# Mutating a minibinder against a spermine/spermidine acetyltransferase

The target is a spermine/spermidine acetyltransferase from Oscillospiraceae.

Target sequence: MDREIALRPVDEHNRAQVLALRVEKSQQSFIETTARCLQEAAELALWRPLAVCAGETVVGFCMYGLWEKEGPGGRLWMDRLLIDQRYQGRGYGRAALRAVLRRMADEYPRHRHIYLSLYRDNTAATALYQSLGFVFTGERDHKGEFLMRIDRAKVLAL

Starting minibinder: MKELKYTDEERERLKKKIKEQFPGYEPLELYRLVDDDGNELPPFAVIKNPKTGEEDVVDIELN

This is the structural model for those sequences.
Amino acid sequence: MDREIALRPVDEHNRAQVLALRVEKSQQSFIETTARCLQEAAELALWRPLAVCAGETVVGFCMYGLWEKEGPGGRLWMDRLLIDQRYQGRGYGRAALRAVLRRMADEYPRHRHIYLSLYRDNTAATALYQSLGFVFTGERDHKGEFLMRIDRAKVLAL
Amino acid sequence: MKELKYTDEERERLKKKIKEQFPGYEPLELYRLVDDDGNELPPFAVIKNPKTGEEDVVDIELN
């Protein structure tokens, strides 16, 4: 059962709250800070940084984009998803993931796959992604992260 | 959540603390937030690694 959330563009009204988001130290090796993500989005317009909001409260952050230089037609990446440690374990991560995947499928109707990467020992994230229909592709990136993907048809059936 | 302003004196003091804790890093933005319950979050900063240019968020230790 998914919690109610809204995805809102990061702007001057929510930037400070987005920058204040924290994860536990045990998760920091898997997740870059939101400052780094916002810097990347400022440098490359392809990135879509979003605040994950429960009502008026910023509880998380996500970022996605179409990386056009990866093969024919490019690859559509769900690049970041994090929920602040104060709000973890309440279903916000699953709700945000479902919402961002639907947004990506609607924005990029010609792309049949959505990709993400993660370290293999991030077992909580692996379980979440698999529960929504992500599968490992067998590929790794240059950082040693494993790639997963989900079909657009599966996203639309969620 | 509400953002509180720093006085110029507080800002300079915090920049000095950041330079002590993260030698060579460039402090870009300083934040002080109070949550909806009235609890102040640890103050934090956006800092820039001068060698890589990468930005990060760090909490500022005041003691």
């Amino acid at each position: 059962m998914d919690r109610e959330i809204a995805l809102r563009p990061v702007d001057e009204h929510n930037r400070a709250q987005v920058l204040a988001l924290r994860v536990e130290k045990s998760q920091q090796s898997f997740i870059e800070t939101t400052a780094r993500c916002l810097q990347e989005a400022a440098e490359l317009a392809l990135w879509r940084p979003l605040a994950v909001c429960a009502g008026e409260t910023v509880v998380g952050f996500c970022m996605y984009g179409l990386w056009e230089k990866e093969g024919p037609g490019g690859r559509l990446w769900m690049d970041r998803l994090l929920i602040d440690q104060r709000y973890q374990g309440r279903g916000y991560g699953r709700a945000a993931l479902r919402a961002v995947l639907r947004r990506m499928a609607d924005e990029y109707p010609r792309h049949r796959h959505i990709y993400l990467s993660l370290y293999r020992d991030n077992t909580a994230a692996t379980a979440l992604y698999q529960s929504l229909g992500f599968v490992f592709t067998g590929e790794r990136d240059h950082k040693g992260e494993f790639l997963m993907r989900i079909d657009r048809a599966k996203v639309l059936a969620l | 959540m509400k953002e509180l302003k720093y006085t110029d004196e507080e800002r300079e003091r915090l920049k000095k603390k950041i330079k002590e804790q993260f030698p060579g890093y460039e402090p870009l933005e300083l934040y002080r937030l109070v949550d909806d319950d009235g609890n102040e979050l640890p103050p934090f900063a956006v800092i820039k690694n001068p060698k890589t240019g990468e930005e990060d968020v760090v909490d500022i230790e005041l003691n």

All structures and binding outcomes here are computed predictions, not measurements.

## 1. L41A/D56A

Q: Binder Leu41 grazes target Ala20 and Arg86, and binder Asp56 hydrogen-bonds to target Thr33. True or false: L41A/D56A would boost predicted affinity.

A: False; predicted affinity drops sharply, and the mutant has no reliable docking position. Alanine trims a hydrophobic side chain at one site and removes a polar group at the other, and either could matter. The starting design remains the parent sequence, the best so far.

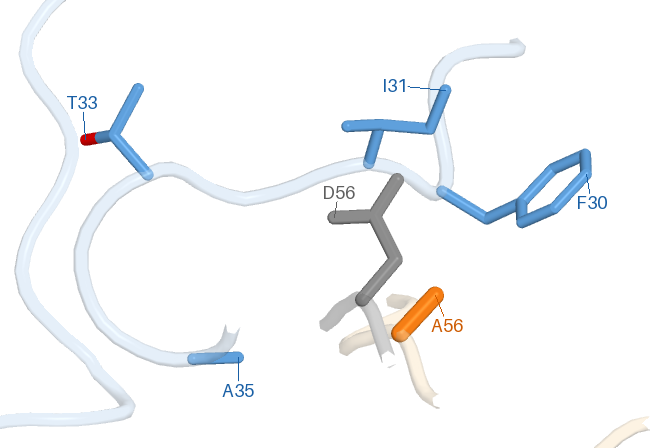
D56A near target Phe30, Ile31, Thr33 and Ala35, with the old side chain gray, the new one orange and target residues blue. Dashes in these pictures mark polar contacts in a single prediction; the discussion ignores those that don't recur across predictions.

## 2. L41I/G53D/E54L/V57F

Q: Binder Leu41 lies at the interface's edge. On the binder's third strand, the Gly53 backbone hydrogen-bonds to target Gln39, Glu54 forms a salt bridge with target Arg36, and Val57 rests on target Ala35. Where does L41I/G53D/E54L/V57F stand relative to the parent sequence?

A: Far behind in predicted binding, with no trustworthy placement, so it is dropped. Leucine cannot pair with arginine's charge, and phenylalanine may be too large for valine's space.

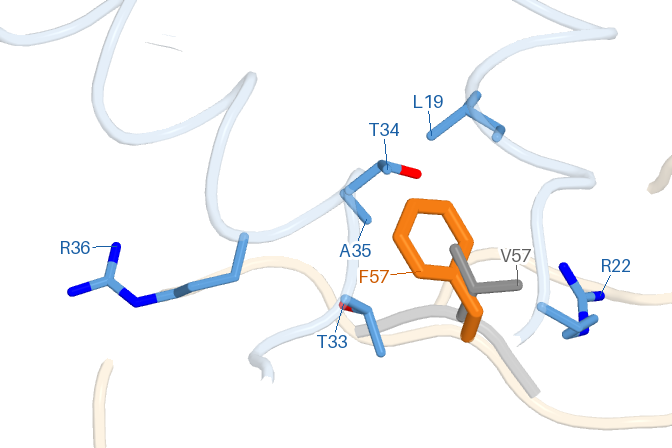
V57F laid onto the parent's pose, near target Leu19, Thr33 and Ala35.

## 3. L33F/D36G/E55T/D56Y

Q: Binder Leu33 sits against target Ala16, and binder Asp36 brushes target Thr57. Binder Glu55 meets target Gln39 through packing and a backbone hydrogen bond, while binder Asp56 bonds to target Thr33. What does L33F/D36G/E55T/D56Y do to affinity?

A: It greatly reduces predicted affinity and leaves the binding mode uncertain. The new rings may crowd the interface, though no single mutation can be blamed. The parent sequence stays.

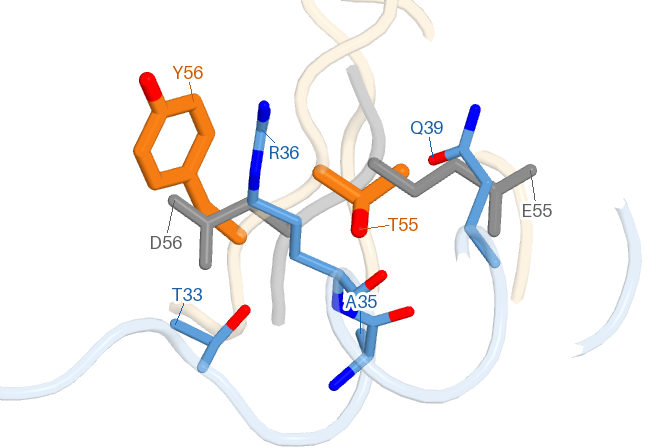
E55T and D56Y near target Thr33, Ala35, Arg36 and Gln39.

## 4. F44Y/D56V

Q: Binder Phe44 covers Leu19 and Ala20 on a target helix, and binder Asp56 bonds to target Thr33. Does F44Y/D56V favor or disfavor binding?

A: It strongly disfavors predicted binding, and no convincing complex emerges. Tyrosine's hydroxyl may be costly to bury against nonpolar residues, but valine also removes a polar side chain. Neither mutation is kept.

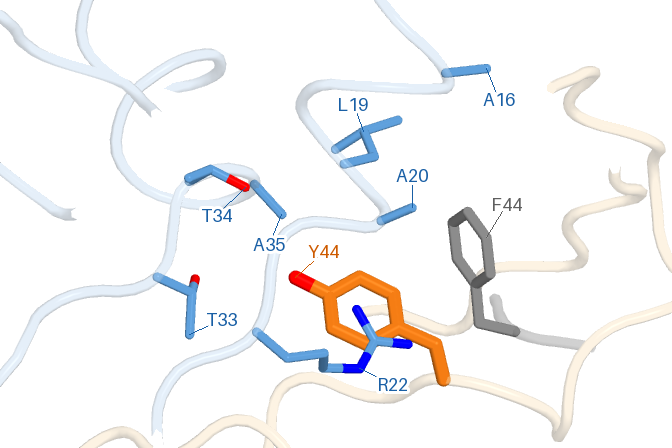
F44Y near target Ala16, Leu19, Ala20 and Arg22.

## 5. G53L/E55L

Q: Binder Gly53 and Glu55 hydrogen-bond to target Gln39 through their backbones, and Glu55 also leans on it. True or false: G53L/E55L would boost predicted affinity.

A: True, predicted affinity goes up, and this mutant becomes the parent sequence. The backbone bonds survive, and Leu55 now packs against target Ala35 as well as Gln39. Leucine probably suits that alanine's methyl group better than a charged side chain does. The gain comes even though binder Asp56 loses its bond to target Thr33.

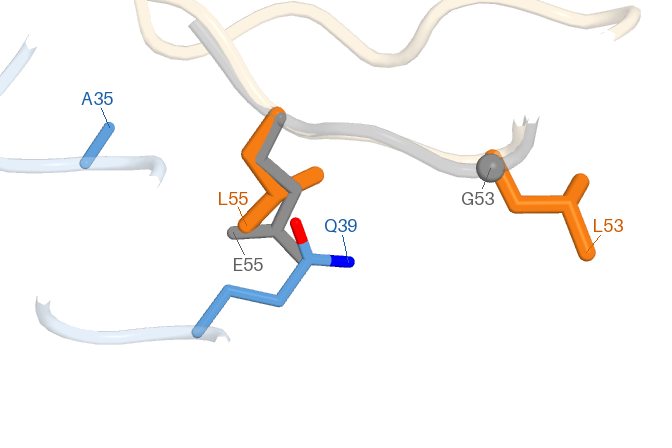
E55L and G53L beside target Ala35 and Gln39.

## 6. E29L/L53F

Q: Binder Glu29 forms a salt bridge with target Arg15, and binder Leu53 holds target Gln39 by its backbone. Where does E29L/L53F stand relative to the parent sequence?

A: Far behind in predicted binding, so it is discarded. Phe53 keeps the backbone bond, but Leu29 makes no lasting contact with the target. The missing salt bridge is the likelier cause.

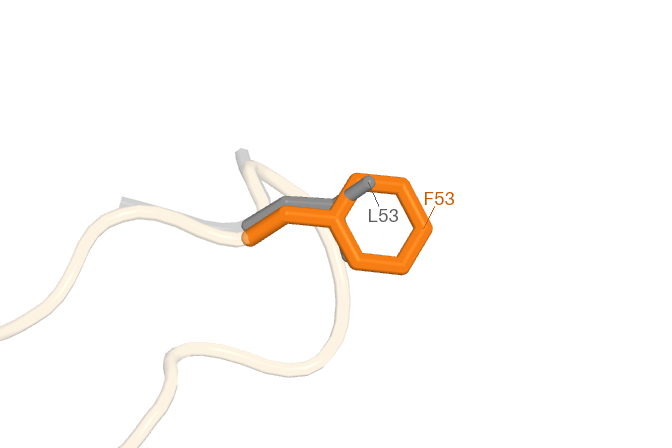
L53F, with no target residue close enough to draw.

## 7. E3F/E54N

Q: Binder Glu3 only skims target Ala16, while binder Glu54 lies against target Arg36 and pairs with its charge. What does E3F/E54N do to affinity?

A: It reduces predicted affinity, and the parent sequence stays. Phe3 packs against target Ala16, binder Tyr31 gains a hydrogen bond to target Arg15, and Asn54 still touches and hydrogen-bonds to target Arg36. These contacts apparently fall short of replacing a salt bridge.

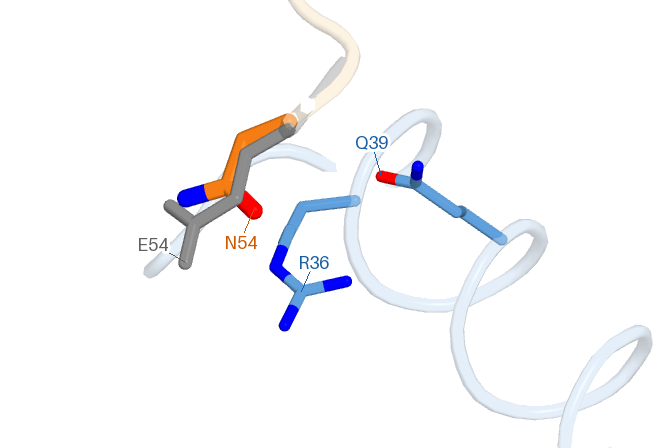
E54N beside target Arg36 and Gln39.

## 8. L41I/D59Y

Q: Binder Leu41 grazes target Ala20 and Arg86, and binder Asp59 forms a salt bridge with target Arg22. Does L41I/D59Y favor or disfavor binding?

A: It disfavors predicted binding and is not kept. Ile41 just reaches target Ala20, and Tyr59 hydrogen-bonds to target Arg22. Elsewhere, binder Met1 gains a backbone bond to target Gln17, and binder Asp56 a salt bridge with target Arg36. Losing the charge opposite Arg22 plausibly outweighs these gains.

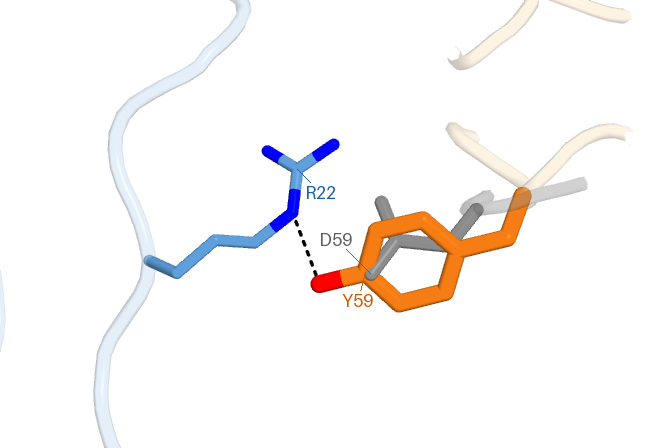
D59Y beside target Arg22.

## 9. Y31M/L33I/F44W/D56Q

Q: Binder Tyr31, Leu33 and Phe44 together cover target Ala16, Leu19 and Ala20, while binder Asp56 lightly touches target Thr33 and Ala35. True or false: Y31M/L33I/F44W/D56Q would boost predicted affinity.

A: False; predicted affinity falls steeply, and the binder cannot be placed with confidence. The replacements over the helix are still hydrophobic, which hints that shape matters too. The parent sequence stands.

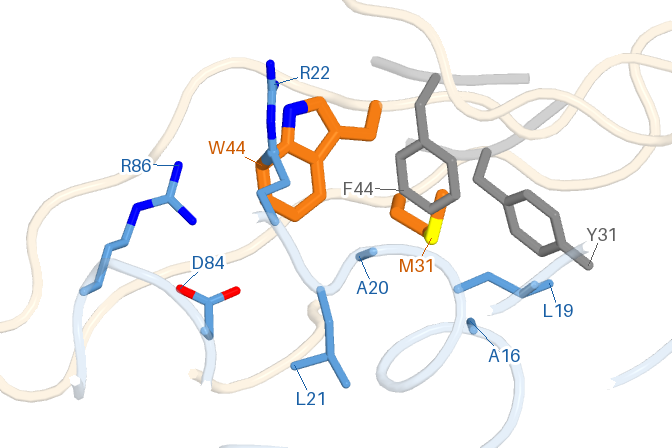
F44W and Y31M near target Ala16, Leu19, Ala20 and Arg22.

## 10. E3P/Y6I/K16A/V57I

Q: Binder Glu3 skims target Ala16, binder Tyr6 and Lys16 make no steady target contact, and binder Val57 rests on target Ala35. Where does E3P/Y6I/K16A/V57I stand relative to the parent sequence?

A: Ahead in predicted binding, and all its mutations carry forward. Ile57 reaches target Leu19 and Thr33 as well as Ala35. Pro3 grazes target Gln17, where binder Met1 trades packing for a backbone hydrogen bond, and binder Ile6 and Ala16 stay clear. Isoleucine's extra carbon plausibly fills a gap, although V57I is not tested alone.

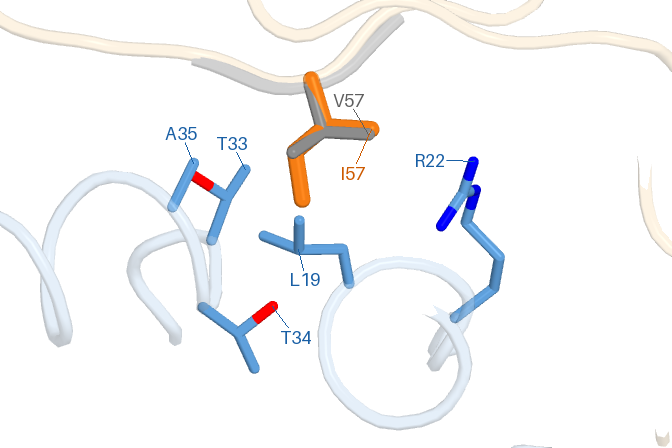
V57I among target Leu19, Arg22, Thr33, Thr34 and Ala35.

## 11. E54K/D59N

Q: Binder Glu54 and Asp59 form salt bridges with target Arg36 and Arg22, respectively. What does E54K/D59N do to affinity?

A: It reduces predicted affinity severely, leaving no dependable pose. Lysine would put a positive charge beside Arg36, and asparagine has no charge to offer Arg22, so lost charge pairing is a likely explanation. The mutant is dropped.

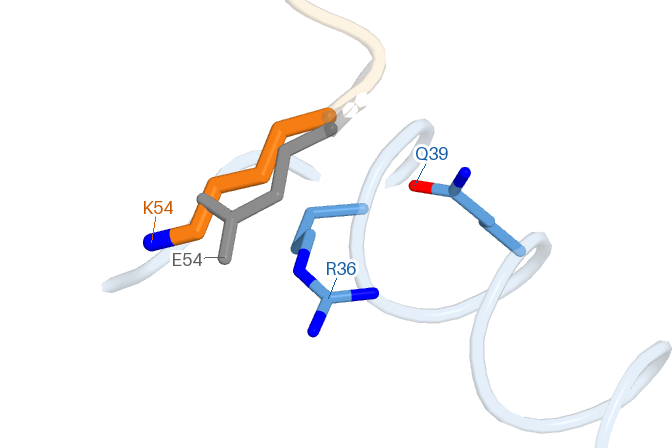
E54K laid onto the parent's pose, beside target Arg36 and Gln39.

## 12. I18V/V58A

Q: Ile18 lies in the binder's helix and Val58 on its third strand, and neither steadily touches the target. Does I18V/V58A favor or disfavor binding?

A: It favors predicted binding and becomes the parent sequence. The new residues make no steady contact either, but binder Met1 now packs against target Ala20, and binder Leu33 against target Gln17. Smaller side chains may let the binder settle differently, though the contacts do not show how.

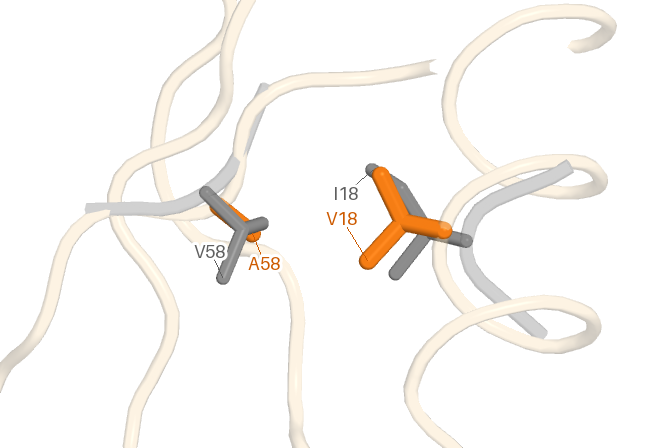
I18V and V58A, with no target residue close enough to draw.

## 13. E10Q/R13E

Q: Glu10 and Arg13, in the binder's helix, have no lasting target contacts. True or false: E10Q/R13E would boost predicted affinity.

A: False; predicted affinity stays about level, and the parent sequence is retained. Gln10 and Glu13 also stay off the interface, which probably explains why these charge changes matter little.

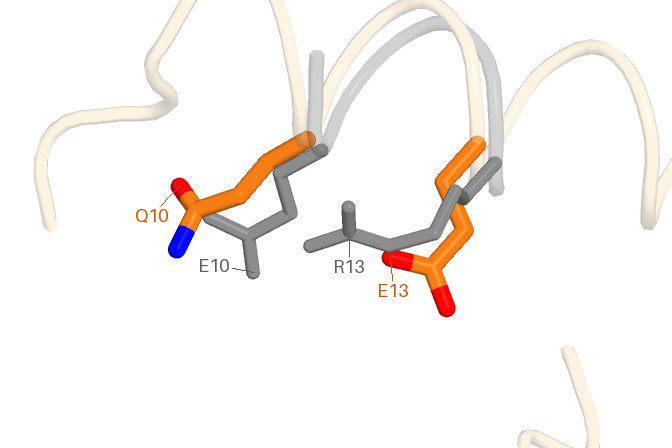
E10Q and R13E, with no target residue close enough to draw.

## 14. E54F/I57L

Q: Binder Glu54 pairs with target Arg36, and binder Ile57 nestles among target Leu19, Thr33 and Ala35. Where does E54F/I57L stand relative to the parent sequence?

A: Far behind in predicted binding, without a credible docked structure, so it is set aside. Phenylalanine removes the acid, a feature of every losing mutation at position 54. Leucine also branches differently from isoleucine and may fit less well.

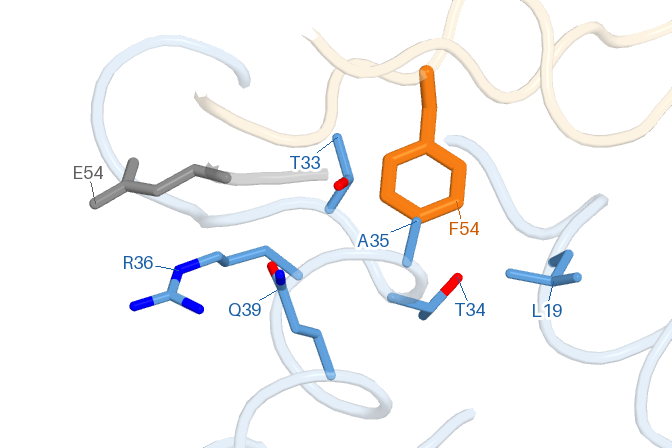
E54F laid onto the parent's pose, near target Ala35, Arg36 and Gln39.

## 15. M1Q/L33I/D36Y/F44N

Q: Binder Met1 packs against target Gln17, Ala20 and Arg86, with a backbone bond to Gln17. Binder Leu33 and Phe44 cover target Ala16, Gln17, Leu19 and Ala20, and binder Asp36 brushes target Thr57 and Tyr87. What does M1Q/L33I/D36Y/F44N do to affinity?

A: It greatly reduces predicted affinity, and the complex is poorly defined. Polar amides at positions 1 and 44 probably make poor substitutes for hydrophobic cover. The parent sequence stays.

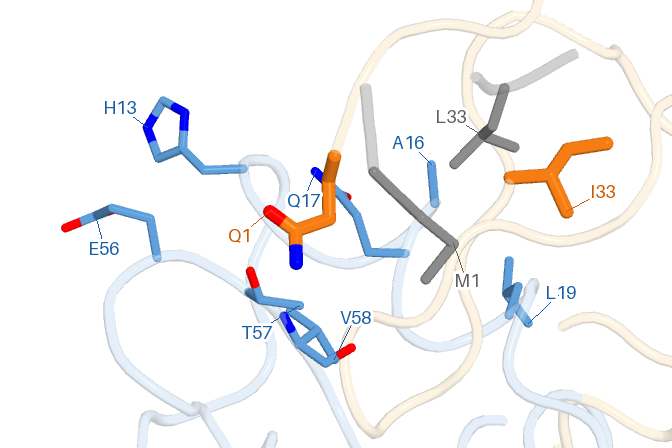
M1Q and L33I laid onto the parent's pose, near target Ala16, Gln17 and Leu19.

## 16. Y31H/L33F

Q: Binder Tyr31 lies on target Ala16 and Leu19, and binder Leu33 on target Ala16, Gln17 and Ala20. Does Y31H/L33F favor or disfavor binding?

A: It strongly disfavors predicted binding and is discarded. Phe33 keeps leucine's partners and binder Phe44 gains contact with target Arg22, but His31 no longer reaches target Leu19. The smaller, more polar ring may leave that leucine poorly covered, though Phe33's bulk could contribute.

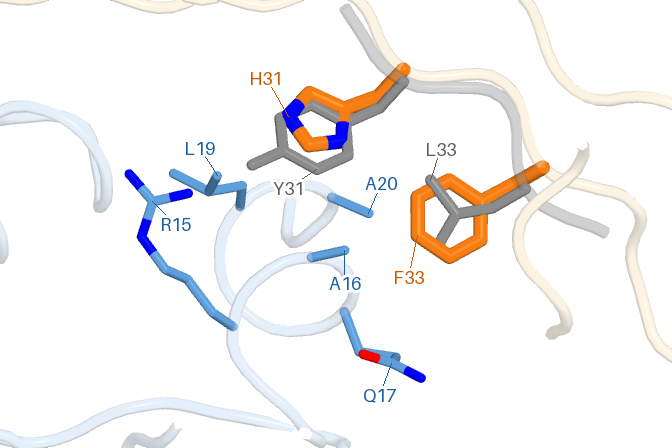
L33F and Y31H near target Ala16, Gln17, Leu19 and Ala20.

## 17. E29A/D36E/F44L/L53Y

Q: Binder Glu29 pairs with target Arg15, and binder Asp36 grazes target Thr57 and Tyr87. Binder Phe44 covers target Leu19 and Ala20, and binder Leu53's backbone bonds to target Gln39. True or false: E29A/D36E/F44L/L53Y would boost predicted affinity.

A: False; predicted affinity plunges, and no reliable binding mode appears. Removing the acid at 29 and the ring at 44 are both plausible causes. The parent sequence is unchanged.

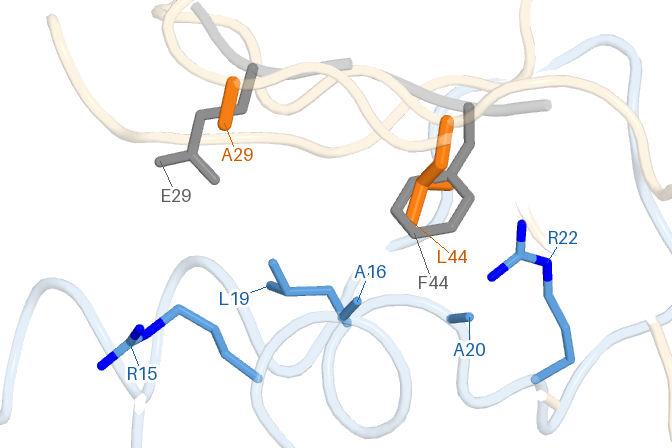
F44L and E29A near target Arg15, Leu19 and Ala20.

## 18. M1T/L55Y/D56Q/D59Y

Q: Binder Met1 contacts target Gln17, Ala20 and Arg86, and binder Leu55 contacts target Ala35 and Gln39. Binder Asp56 skims target Thr33 and Ala35, while binder Asp59 pairs with target Arg22. Where does M1T/L55Y/D56Q/D59Y stand relative to the parent sequence?

A: Far behind in predicted binding, so it is dropped. Tyr55 keeps leucine's contacts, but Thr1 and Gln56 only graze the target, and Tyr59 rests on Arg22 without a salt bridge. Binder Leu33 loses target Gln17 and Ala20, and binder Val46 loses target Ala35, suggesting that the whole interface loosens.

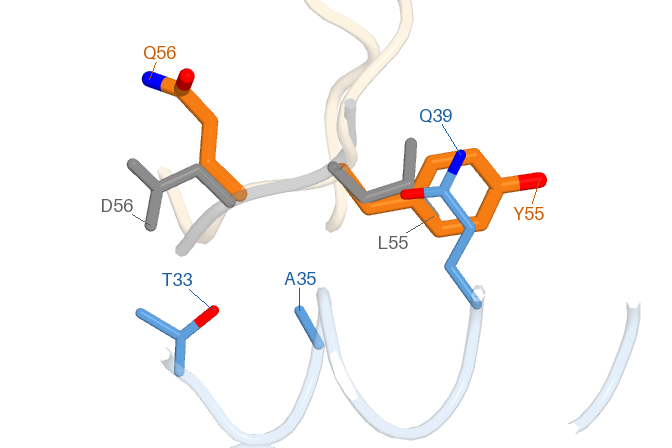
L55Y and D56Q near target Thr33, Ala35 and Gln39.

## 19. R13E/L53G

Q: Binder Arg13 makes no steady target contact, and binder Leu53 bonds to target Gln39 through its backbone. What does R13E/L53G do to affinity?

A: It leaves predicted affinity about the same, so the parent sequence stays. Glu13 remains clear of the target, and Gly53 keeps the backbone bond. The side chain at 53 seems dispensable, which points to E55L as the likelier source of mutant 5's gain.

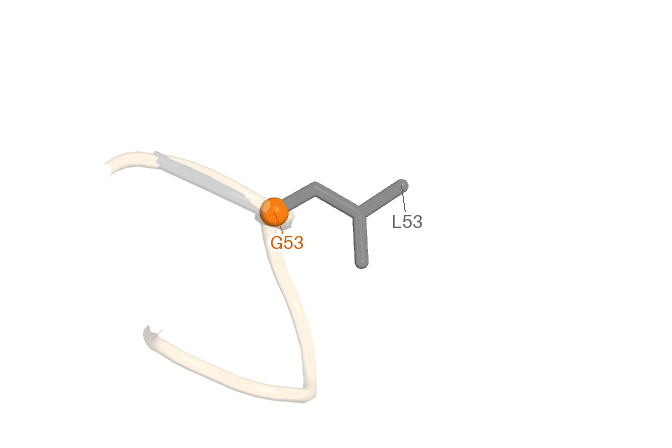
L53G, with no target residue close enough to draw.

## What this target wants from a binder

The best design is mutant 12, combining G53L/E55L, E3P/Y6I/K16A/V57I and I18V/V58A. Its interface is confidently modelled, and its predicted binding is far better than the starting design's.

Final sequence: MKPLKITDEERERLKAKVKEQFPGYEPLELYRLVDDDGNELPPFAVIKNPKTLELDIADIELN

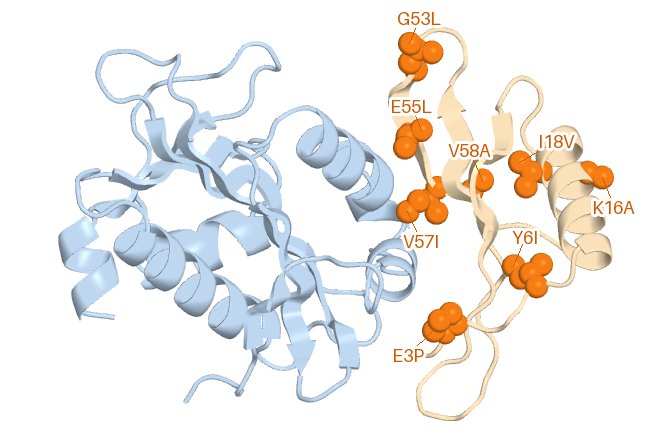
The final complex, with the target pale blue, the binder pale orange and side chains that differ from the start as orange spheres.

The predictions favor well-fitted hydrophobic cover over target Ala16, Leu19, Ala20 and Ala35. Binder Met1, Tyr31, Leu33, Phe44 and Val46 supply it, joined by Leu55 and Ile57. Around that patch they favor acids facing arginines: binder Glu29 with target Arg15, Glu54 with Arg36, and Asp59 with Arg22. Backbone hydrogen bonds run from binder positions 53 and 55 to target Gln39, and from position 1 to target Gln17. Position 53 appears to accept either glycine or leucine.

The predictions argue against neutralizing or reversing those acids, reshaping binder residues 31, 33 and 44, or putting a polar side chain at position 1. Every mutant changes several residues, so these preferences are inferred from combinations.